# Antibody Fv design against a DUF6894 family protein

The target is a DUF6894 family protein from unclassified Bradyrhizobium, possibly a single domain of it: MILGHSFSMPHYHFELANGHRIPDPRGLHCKDNDDAIAKAHQIAHAMAFEVGETPRCLVVVDDEGNDLCKVPIAPAP

The starting Fv, with heavy (HC) and light (LC) chains each numbered sequentially, is: VH: EVQLVESGGGLVQPGGSLRLSCAASGFTFSKYEMSWVRQAPGKGPEWVANIDVDGTVKHYVDSVKGRFTISRDNAKNSLYLQMNSLRAEDTAVYYCARDNLSTLSFDYWGQGTLVTVSS VL: DIQMTQSPSSLSASVGDRVTVTCRASEFVYDSLNWYQQKPGKAPKVLIYAASSLQSGVPSRFSGSGSGTDFTLTISSLQPEDFATYYCQQNLFFPSTFGQGTKLEIK

Predicted structure:
């Protein structure tokens, strides 16, 4: 018998800042803040980066709406 | 060429108010986040506040929350810091800095404006 | 808040020397660590961003290394114009924080 206790990992959003704050309505469940930040770095490394004057980063947002950190999206060479 | 020019510093008594301005030129101001950074005499820099490109998201160091308000006017290429309830520990040179989101560095700084809070 | 601790607080060196300054973050900051140079009466100027990337226009004698919590700025052959105070900064987390500085004096 499973006790009526449900386990849920914290929910995070990875918002793109590229001249606007673009929401991440789906988000991702992560183990904790450290896991979310590590995943944001992986996502940022995977993102193609357009050369120009529009710098971009990912903002890691927790389920209370707090901005935890900014993760840079490096420009493509 | 990128230029940032601060103004509005001066001598003020504790509990007083000042409004700092930063005039930006040489880049598309509305595409960049901006920060205020202060440096007390003989100390390292201290980040004070950040504002996003359209002015809707703001962050502050805890010591100034509720007293300082960062704002921007993109039509005037200007950044502002309203400082209320000033204290002696707010004495510093205040710099405006461009926050480069791709590098997370402050890649251009103004010359600074001195704020002195003294009885 | 993330404490940034620089070492040494000051040093003296001769023109042509190799100089090394260290910075330790109290928490993991990945590669998001910047180095700034500040001369008296001037604003700081970024030298290195993302731990090891050289800012455009900065002489190649400046280099940065490290990741996570331990970072190093190196000047490979010290020049007279390198007299300054050097600061490290993390800007990954809010609040952004700076080290207390390393003052470099040229003999």
């Amino acid at each position: 018998m499973i006790l009526g206790h449900s386990f849920s990992m914290p929910h995070y959003h990875f918002e793109l800042a590229n001249g606007h704050r673009i929401p991440d309505p789906r988000g991702l469940h992560c183990k904790d803040n450290d896991d979310a930040i590590a995943k944001a770095h992986q996502i940022a490394h995977a993102m193609a980066f357009e050369v120009g004057e529009t710098p971009r980063c990912l903002v890691v947002v927790d389920d209370e709406g707090n901005d935890l950190c900014k993760v840079p999206i490096a420009p493509a060479p | 060429e990128v230029q940032l020019v601060e103004s509005g510093g001066g001598l003020v008594q504790p509990g007083g108010s000042l409004r700092l301005s930063c005039a930006a030129s040489g880049f598309t101001f509305s595409k960049y986040e901006m920060s205020w950074v202060r440096q007390a005499p003989g100390k390292g820099p201290e980040w004070v506040a950040n504002i996003d490109v359209d002015g809707t998201v703001k962050h502050y160091v805890d010591s100034v929350k509720g007293r300082f308000t960062i704002s921007r006017d993109n039509a005037k290429n200007s950044l502002y810091l309203q400082m209320n309830s000033l204290r002696a520990e707010d004495t510093a040179v205040y710099y405006c800095a461009r926050d480069n989101l791709s590098t997370l560095s402050f890649d251009y700084w103004g010359q600074g404006t001195l704020v002195t809070v003294s009885s | 808040d993330i404490q940034m601790t620089q070492s040494p607080s000051s040093l003296s060196a001769s023109v042509g020397d190799r100089v090394t300054v260290t910075c330790r973050a109290s928490e993991f900051v990945y590669d998001s660590l910047n180095w700034y140079q500040q001369k008296p009466g001037k604003a700081p100027k970024v030298l290195i961003y993302a731990a090891s990337s050289l800012q455009s226009g900065v002489p190649s004698r400046f280099s940065g290394s490290g990741s996570g919590t331990d970072f190093t700025l190196t000047i490979s052959s010290l020049q007279p114009e390198d007299f300054a105070t050097y600061y490290c900064q993390q800007n990954l987390f809010f609040p952004s924080t700076f080290g207390q500085g390393t003052k470099l004096e040229i003999k």

All structures and binding effects here are model predictions, and experiments could show something different.

## Around the target's Asp67 and Pro55

Step 1 pairs HC valine 57 to glutamate with LC phenylalanine 94 to leucine, and is likely a setback. HC Val57 only grazes the target's Arg21 and Asp67, while LC Phe94 rests against its Asp67 and Lys70. The variant has no reliable binding pose. Charge repulsion near Asp67 or lost packing could be responsible, but the replacements cannot be separated.

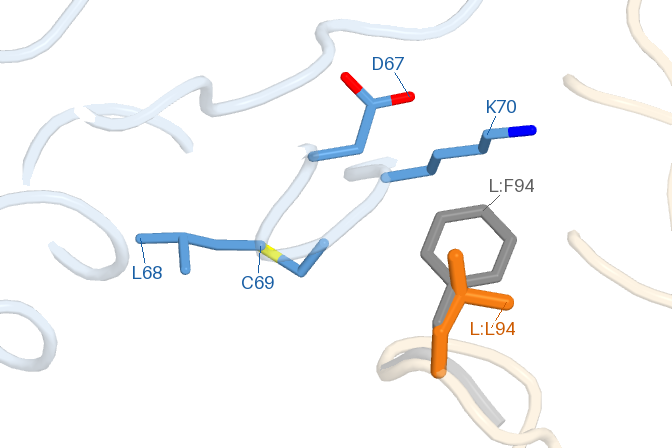
LC phenylalanine 94 to leucine beside target Asp67 to Lys70, with the old side chain gray, the new one orange and the target blue. Here and below, any dashes link polar atoms that lie close in one sampled model; a bond that most other predictions lack is treated as absent in the text.

Step 2, HC asparagine 100 to leucine, is predicted to benefit binding and becomes the parent. This CDR-H3 asparagine brushes target Pro55, whereas the leucine makes no lasting contact, so the effect is probably indirect. The pose shifts: HC Ser102 gains a backbone hydrogen bond to target Lys70, and HC Thr103 meets target Pro72. HC Asp99 loses its salt bridge to Lys70, and HC Leu104 leaves Lys70 and Pro72.

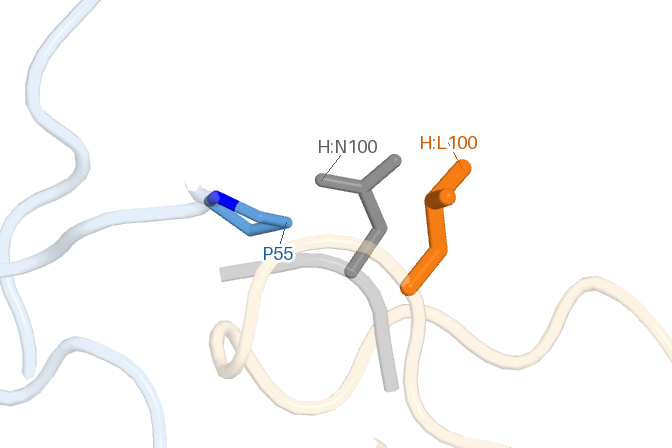
HC asparagine 100 to leucine near target Pro55.

## The LC loops between the target's helix and strand

Step 3 is LC leucine 92 to arginine, and predicted binding is sharply down. Leu92, in CDR-L3, lies against the target's helical His41 and strand residue Cys69, and makes a backbone-to-backbone hydrogen bond with its Lys70. With arginine, no dependable pose emerges. A long, charged side chain probably suits this largely nonpolar spot poorly.

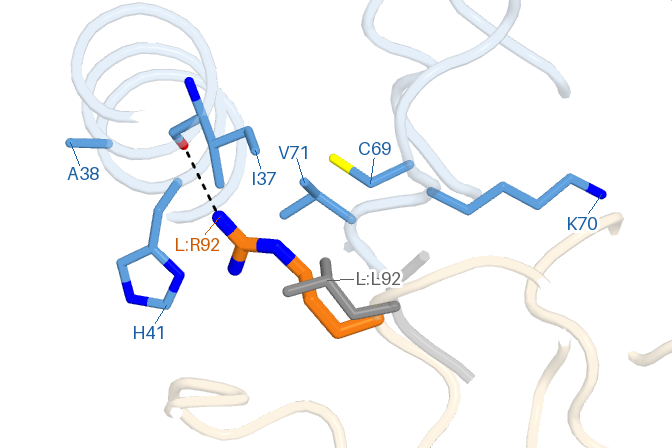
LC leucine 92 to arginine among target Ile37, His41, Cys69 and Val71.

Carrying LC leucine 92 to tryptophan in step 4, the binder is predicted to be severely impaired relative to the parent. The leucine's contacts again give way to an uncertain pose. Hydrophobicity alone seems insufficient, and the double ring may be too bulky between helix and strand.

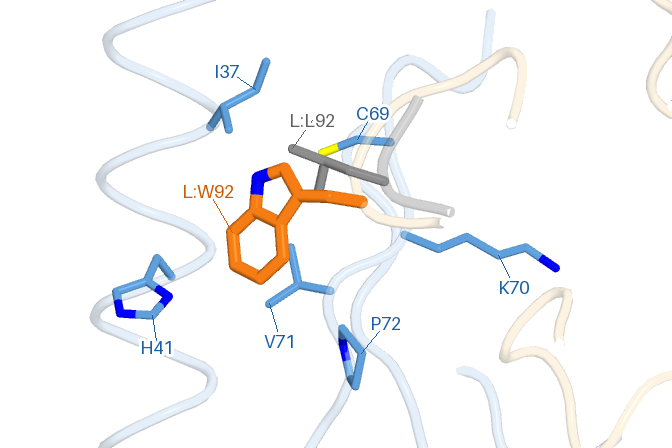
LC leucine 92 to tryptophan near target Ile37, His41 and Cys69 to Pro72.

In step 5, LC phenylalanine 94 to lysine, predicted affinity falls steeply. The parent's ring touches target Asp67, Cys69 and Lys70 while its backbone bonds to target Leu68. The lysine variant finds no convincing pose. Although lysine could pair with Asp67, it would also approach Lys70 and remove a broad nonpolar surface.

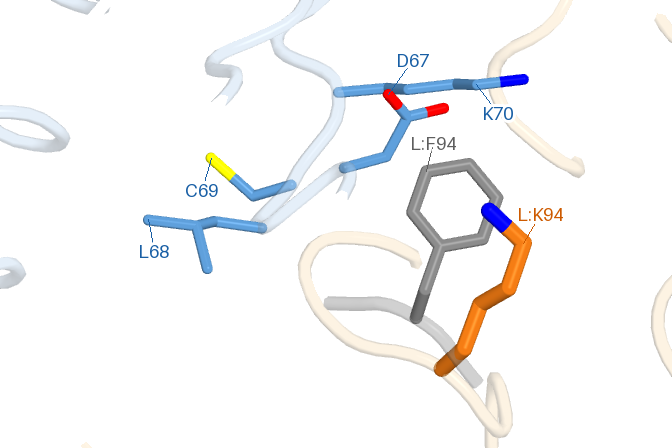
LC phenylalanine 94 to lysine beside target Asp67 to Lys70.

Step 6, LC phenylalanine 93 to leucine, is likely a wash, so the parent stands. The side chain trades target Ile37 for Cys69. LC Leu92 picks up Ile37 but releases His41, and HC Thr103 loses target Pro72. The neighboring hydrophobic residues appear able to redistribute their contacts, making a ring dispensable at 93.

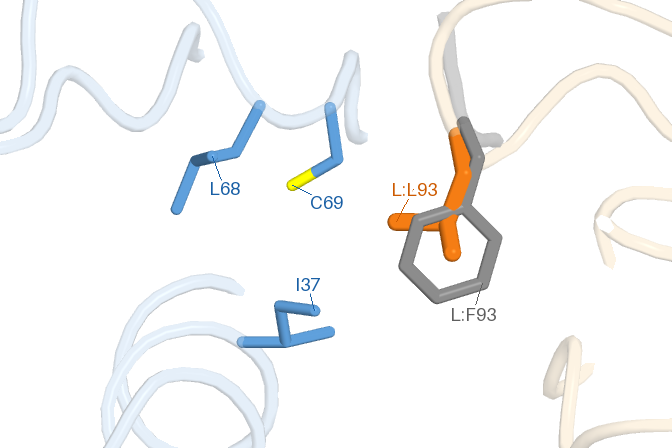
LC phenylalanine 93 to leucine near target Ile37, Leu68 and Cys69.

Step 7, LC tyrosine 30 to leucine, is predicted to be very harmful to binding. This CDR-L1 tyrosine covers Ile37 and His41 on the target's helix, and without it the pose cannot be placed with confidence. Leucine lacks the reach, flat face and hydroxyl of tyrosine, any of which might matter.

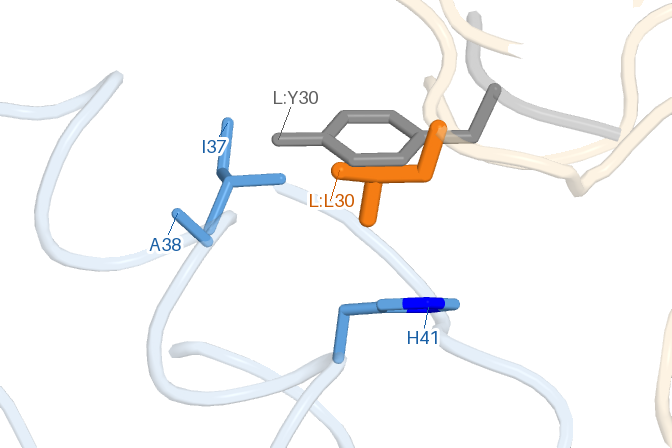
LC tyrosine 30 to leucine at target Ile37, Ala38 and His41.

For step 8, LC leucine 92 to phenylalanine, the prediction is roughly flat, and leucine stays. The ring keeps the leucine's contacts and adds packing with target Ile37, Lys70 and Val71. HC Glu33 and Ser102 reach target Gly19, and HC Val57 meets target Arg21. However, Glu33 loses its salt bridge to Lys70 and HC Thr103 leaves target Pro72, which may cancel the gains.

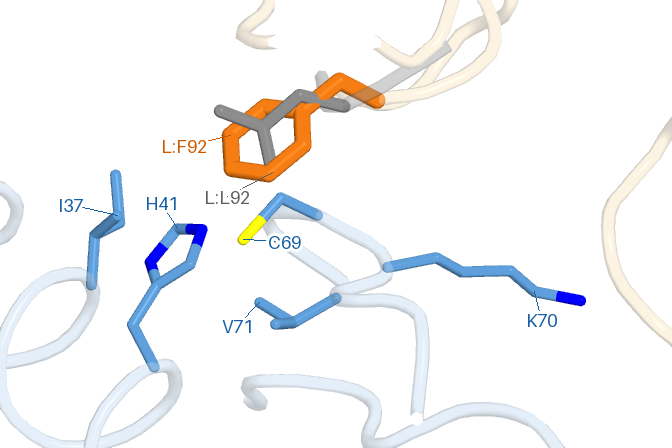
LC leucine 92 to phenylalanine among target Ile37, His41 and Cys69 to Val71.

With LC tyrosine 30 to phenylalanine in step 9, the modelled binder is weaker than the parent. The ring still meets target Ile37 and His41, but LC Leu92 loses His41, while HC Leu104 regains target Lys70. The missing hydroxyl evidently matters to the prediction, though no hydrogen bond to the target explains why.

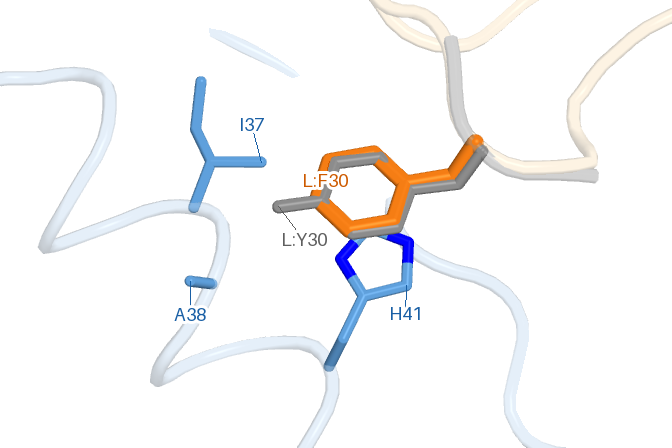
LC tyrosine 30 to phenylalanine at target Ile37, Ala38 and His41.

## The Lys70 strand and its flanks

Step 10 combines HC leucine 104 to methionine with LC phenylalanine 94 to isoleucine. Predicted affinity goes up, and both enter the parent. HC Met104 skims target Lys70, where the leucine had no persistent contact. LC Ile94 gives up target Cys69 but keeps Asp67, Lys70 and the backbone bond to Leu68. Its branched shape may favor strand-like backbone geometry, but neither replacement can be credited alone.

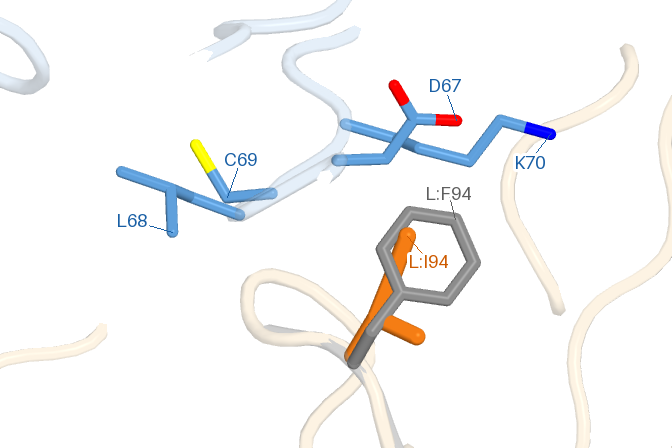
LC phenylalanine 94 to isoleucine beside target Asp67 to Lys70.

Step 11, HC aspartate 52 to leucine with LC leucine 92 to tyrosine, is likely a step backward. HC position 52 exchanges a glancing touch on target Gly19 for packing against Arg21. LC Tyr92 keeps the leucine's contacts, hydrogen-bonds to target His41 and extends over Lys70 and Val71. HC Ser102 also reaches target Ala17 and Asn18.

Against these gains, HC Lys58 approaches the like-charged Arg21, HC Asp54 loses its hydrogen bond to target His20, HC Thr103 leaves target Pro72, and LC Phe93 leaves target Ile37. Either replacement could be the costly one.

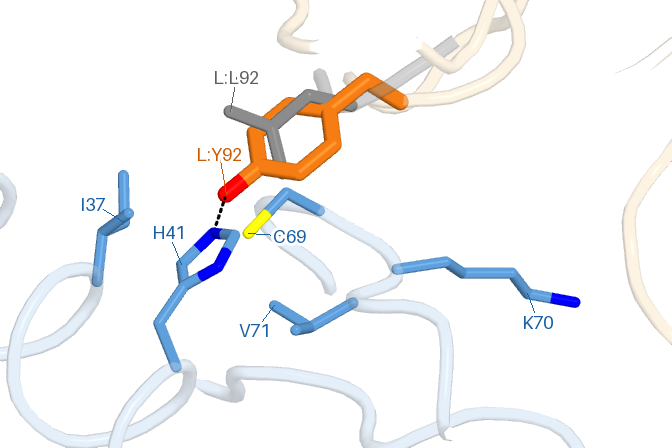
LC leucine 92 to tyrosine among target Ile37, His41 and Cys69 to Val71.

Step 12 makes LC phenylalanine 93 to lysine and LC isoleucine 94 to leucine, which together are predicted to harm binding greatly. Lys93 exchanges firm contact with target Ile37 for faint contacts with Asp34, Ile37, Leu68 and Cys69. Leu94 holds target Asp67 and the Leu68 backbone bond but loses Lys70. LC Leu92 moves from His41 to Ile37, and the bond from HC Asp54 to target His20 disappears. A charge on this hydrophobic patch is a plausible cause, though Leu94 may contribute.

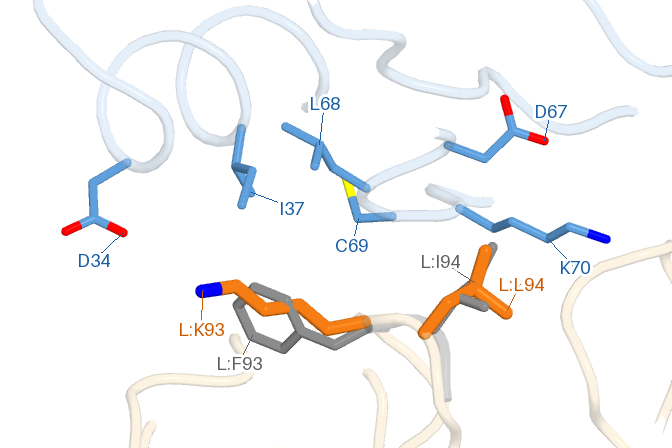
LC phenylalanine 93 to lysine and isoleucine 94 to leucine near target Asp34, Ile37 and Asp67 to Lys70.

Step 13 is LC isoleucine 94 to threonine, and computed binding is far down. Where isoleucine sits against target Asp67 and Lys70 and bonds to Leu68, threonine yields no trustworthy pose. Both side chains branch close to the backbone, so branching seems insufficient without nonpolar bulk.

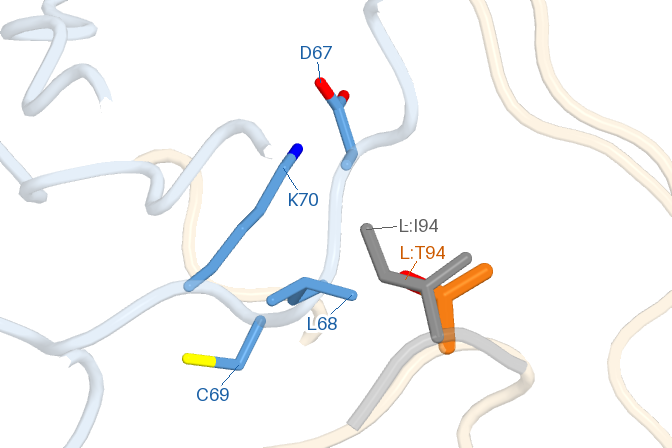
LC isoleucine 94 to threonine beside target Asp67 to Lys70.

Step 14 repeats LC tyrosine 30 to phenylalanine on the current parent, and predicted binding is heavily impaired. The ring retains target Ile37 and His41 and adds Ala38, while LC Leu92 gains Ile37. These contacts do not explain the drop, but tyrosine is now preferred in both backgrounds.

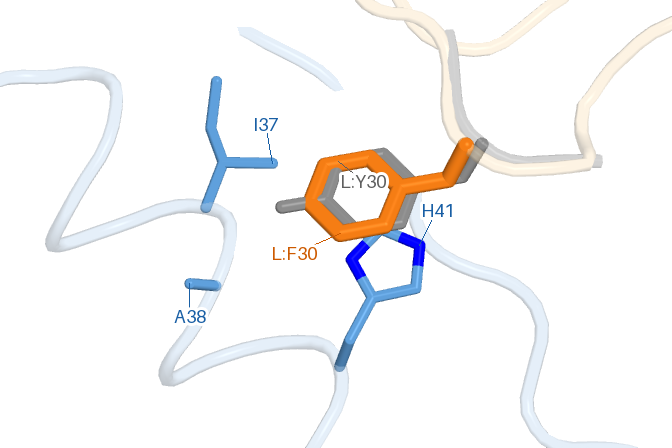
LC tyrosine 30 to phenylalanine against target Ile37, Ala38 and His41.

## The HC loops facing Arg21, Pro55 and Asp67

In step 15, HC histidine 59 to lysine, predicted affinity drops markedly. The CDR-H2 histidine lies against target Asp67 and hydrogen-bonds to it. Lysine keeps the packing and forms a salt bridge, but brings its charge close to target Arg21. That repulsion may outweigh both the bridge and new contacts from HC Ser102 to target Gly19 and LC Ile94 to target Cys69.

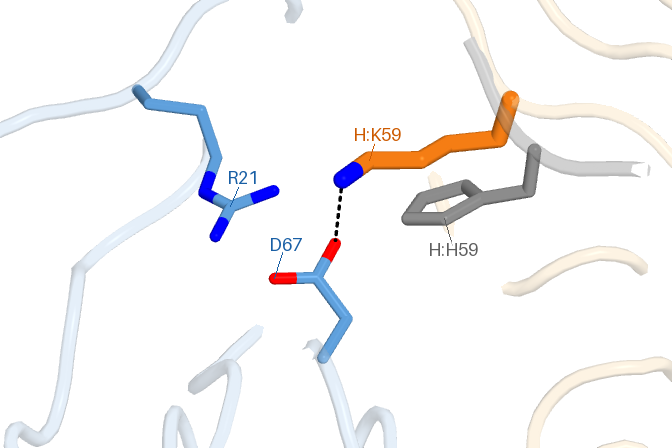
HC histidine 59 to lysine near target Arg21 and Asp67.

Step 16, HC serine 102 to lysine, is likely an improvement and is kept. The backbone hydrogen bond to target Lys70 persists, and the lysine adds a hydrogen bond to the backbone of target Pro55, probably thanks to its longer reach. HC Thr103 gains target Cys57, although HC Asp54 loses its bond to target His20.

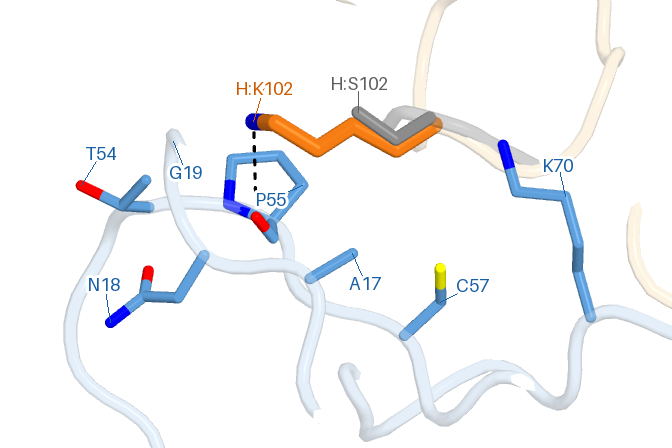
HC serine 102 to lysine near target Ala17 to Gly19, Pro55, Cys57 and Lys70.

## The whole interface

The best design carries HC Leu100, Lys102 and Met104 with LC Ile94. It has a confidently modelled interface and is predicted to bind far better than the start.

Its sequence is: VH: EVQLVESGGGLVQPGGSLRLSCAASGFTFSKYEMSWVRQAPGKGPEWVANIDVDGTVKHYVDSVKGRFTISRDNAKNSLYLQMNSLRAEDTAVYYCARDLLKTMSFDYWGQGTLVTVSS VL: DIQMTQSPSSLSASVGDRVTVTCRASEFVYDSLNWYQQKPGKAPKVLIYAASSLQSGVPSRFSGSGSGTDFTLTISSLQPEDFATYYCQQNLFIPSTFGQGTKLEIK

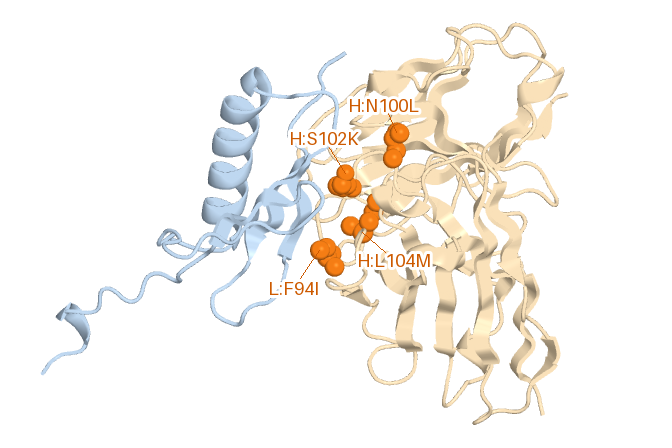
The final complex, with the target pale blue, the binder pale orange and side chains that differ from the start as orange spheres.

The predictions favor a binder that grips the target's strand through backbone hydrogen bonds, from LC 92 and HC 102 to Lys70 and from LC 94 to Leu68. Around these they favor nonpolar side chains of moderate size: leucine or phenylalanine at LC 92 and 93, and isoleucine or phenylalanine at LC 94. Over the helix's Ile37 and His41, they prefer tyrosine at LC 30.

On the HC side, the favored design pairs Glu33 with target Lys70, His59 with Asp67, and Lys102 with the Pro55 backbone. Val53, Leu101 and Thr103 cover target Gly19, Pro55, Cys57 and Pro72, while Leu100 seems to help indirectly.

The predictions argue against positive charge at LC 92, LC 94 and probably LC 93, tryptophan at LC 92, threonine at LC 94, leucine or phenylalanine at LC 30, and lysine at HC 59 beside target Arg21.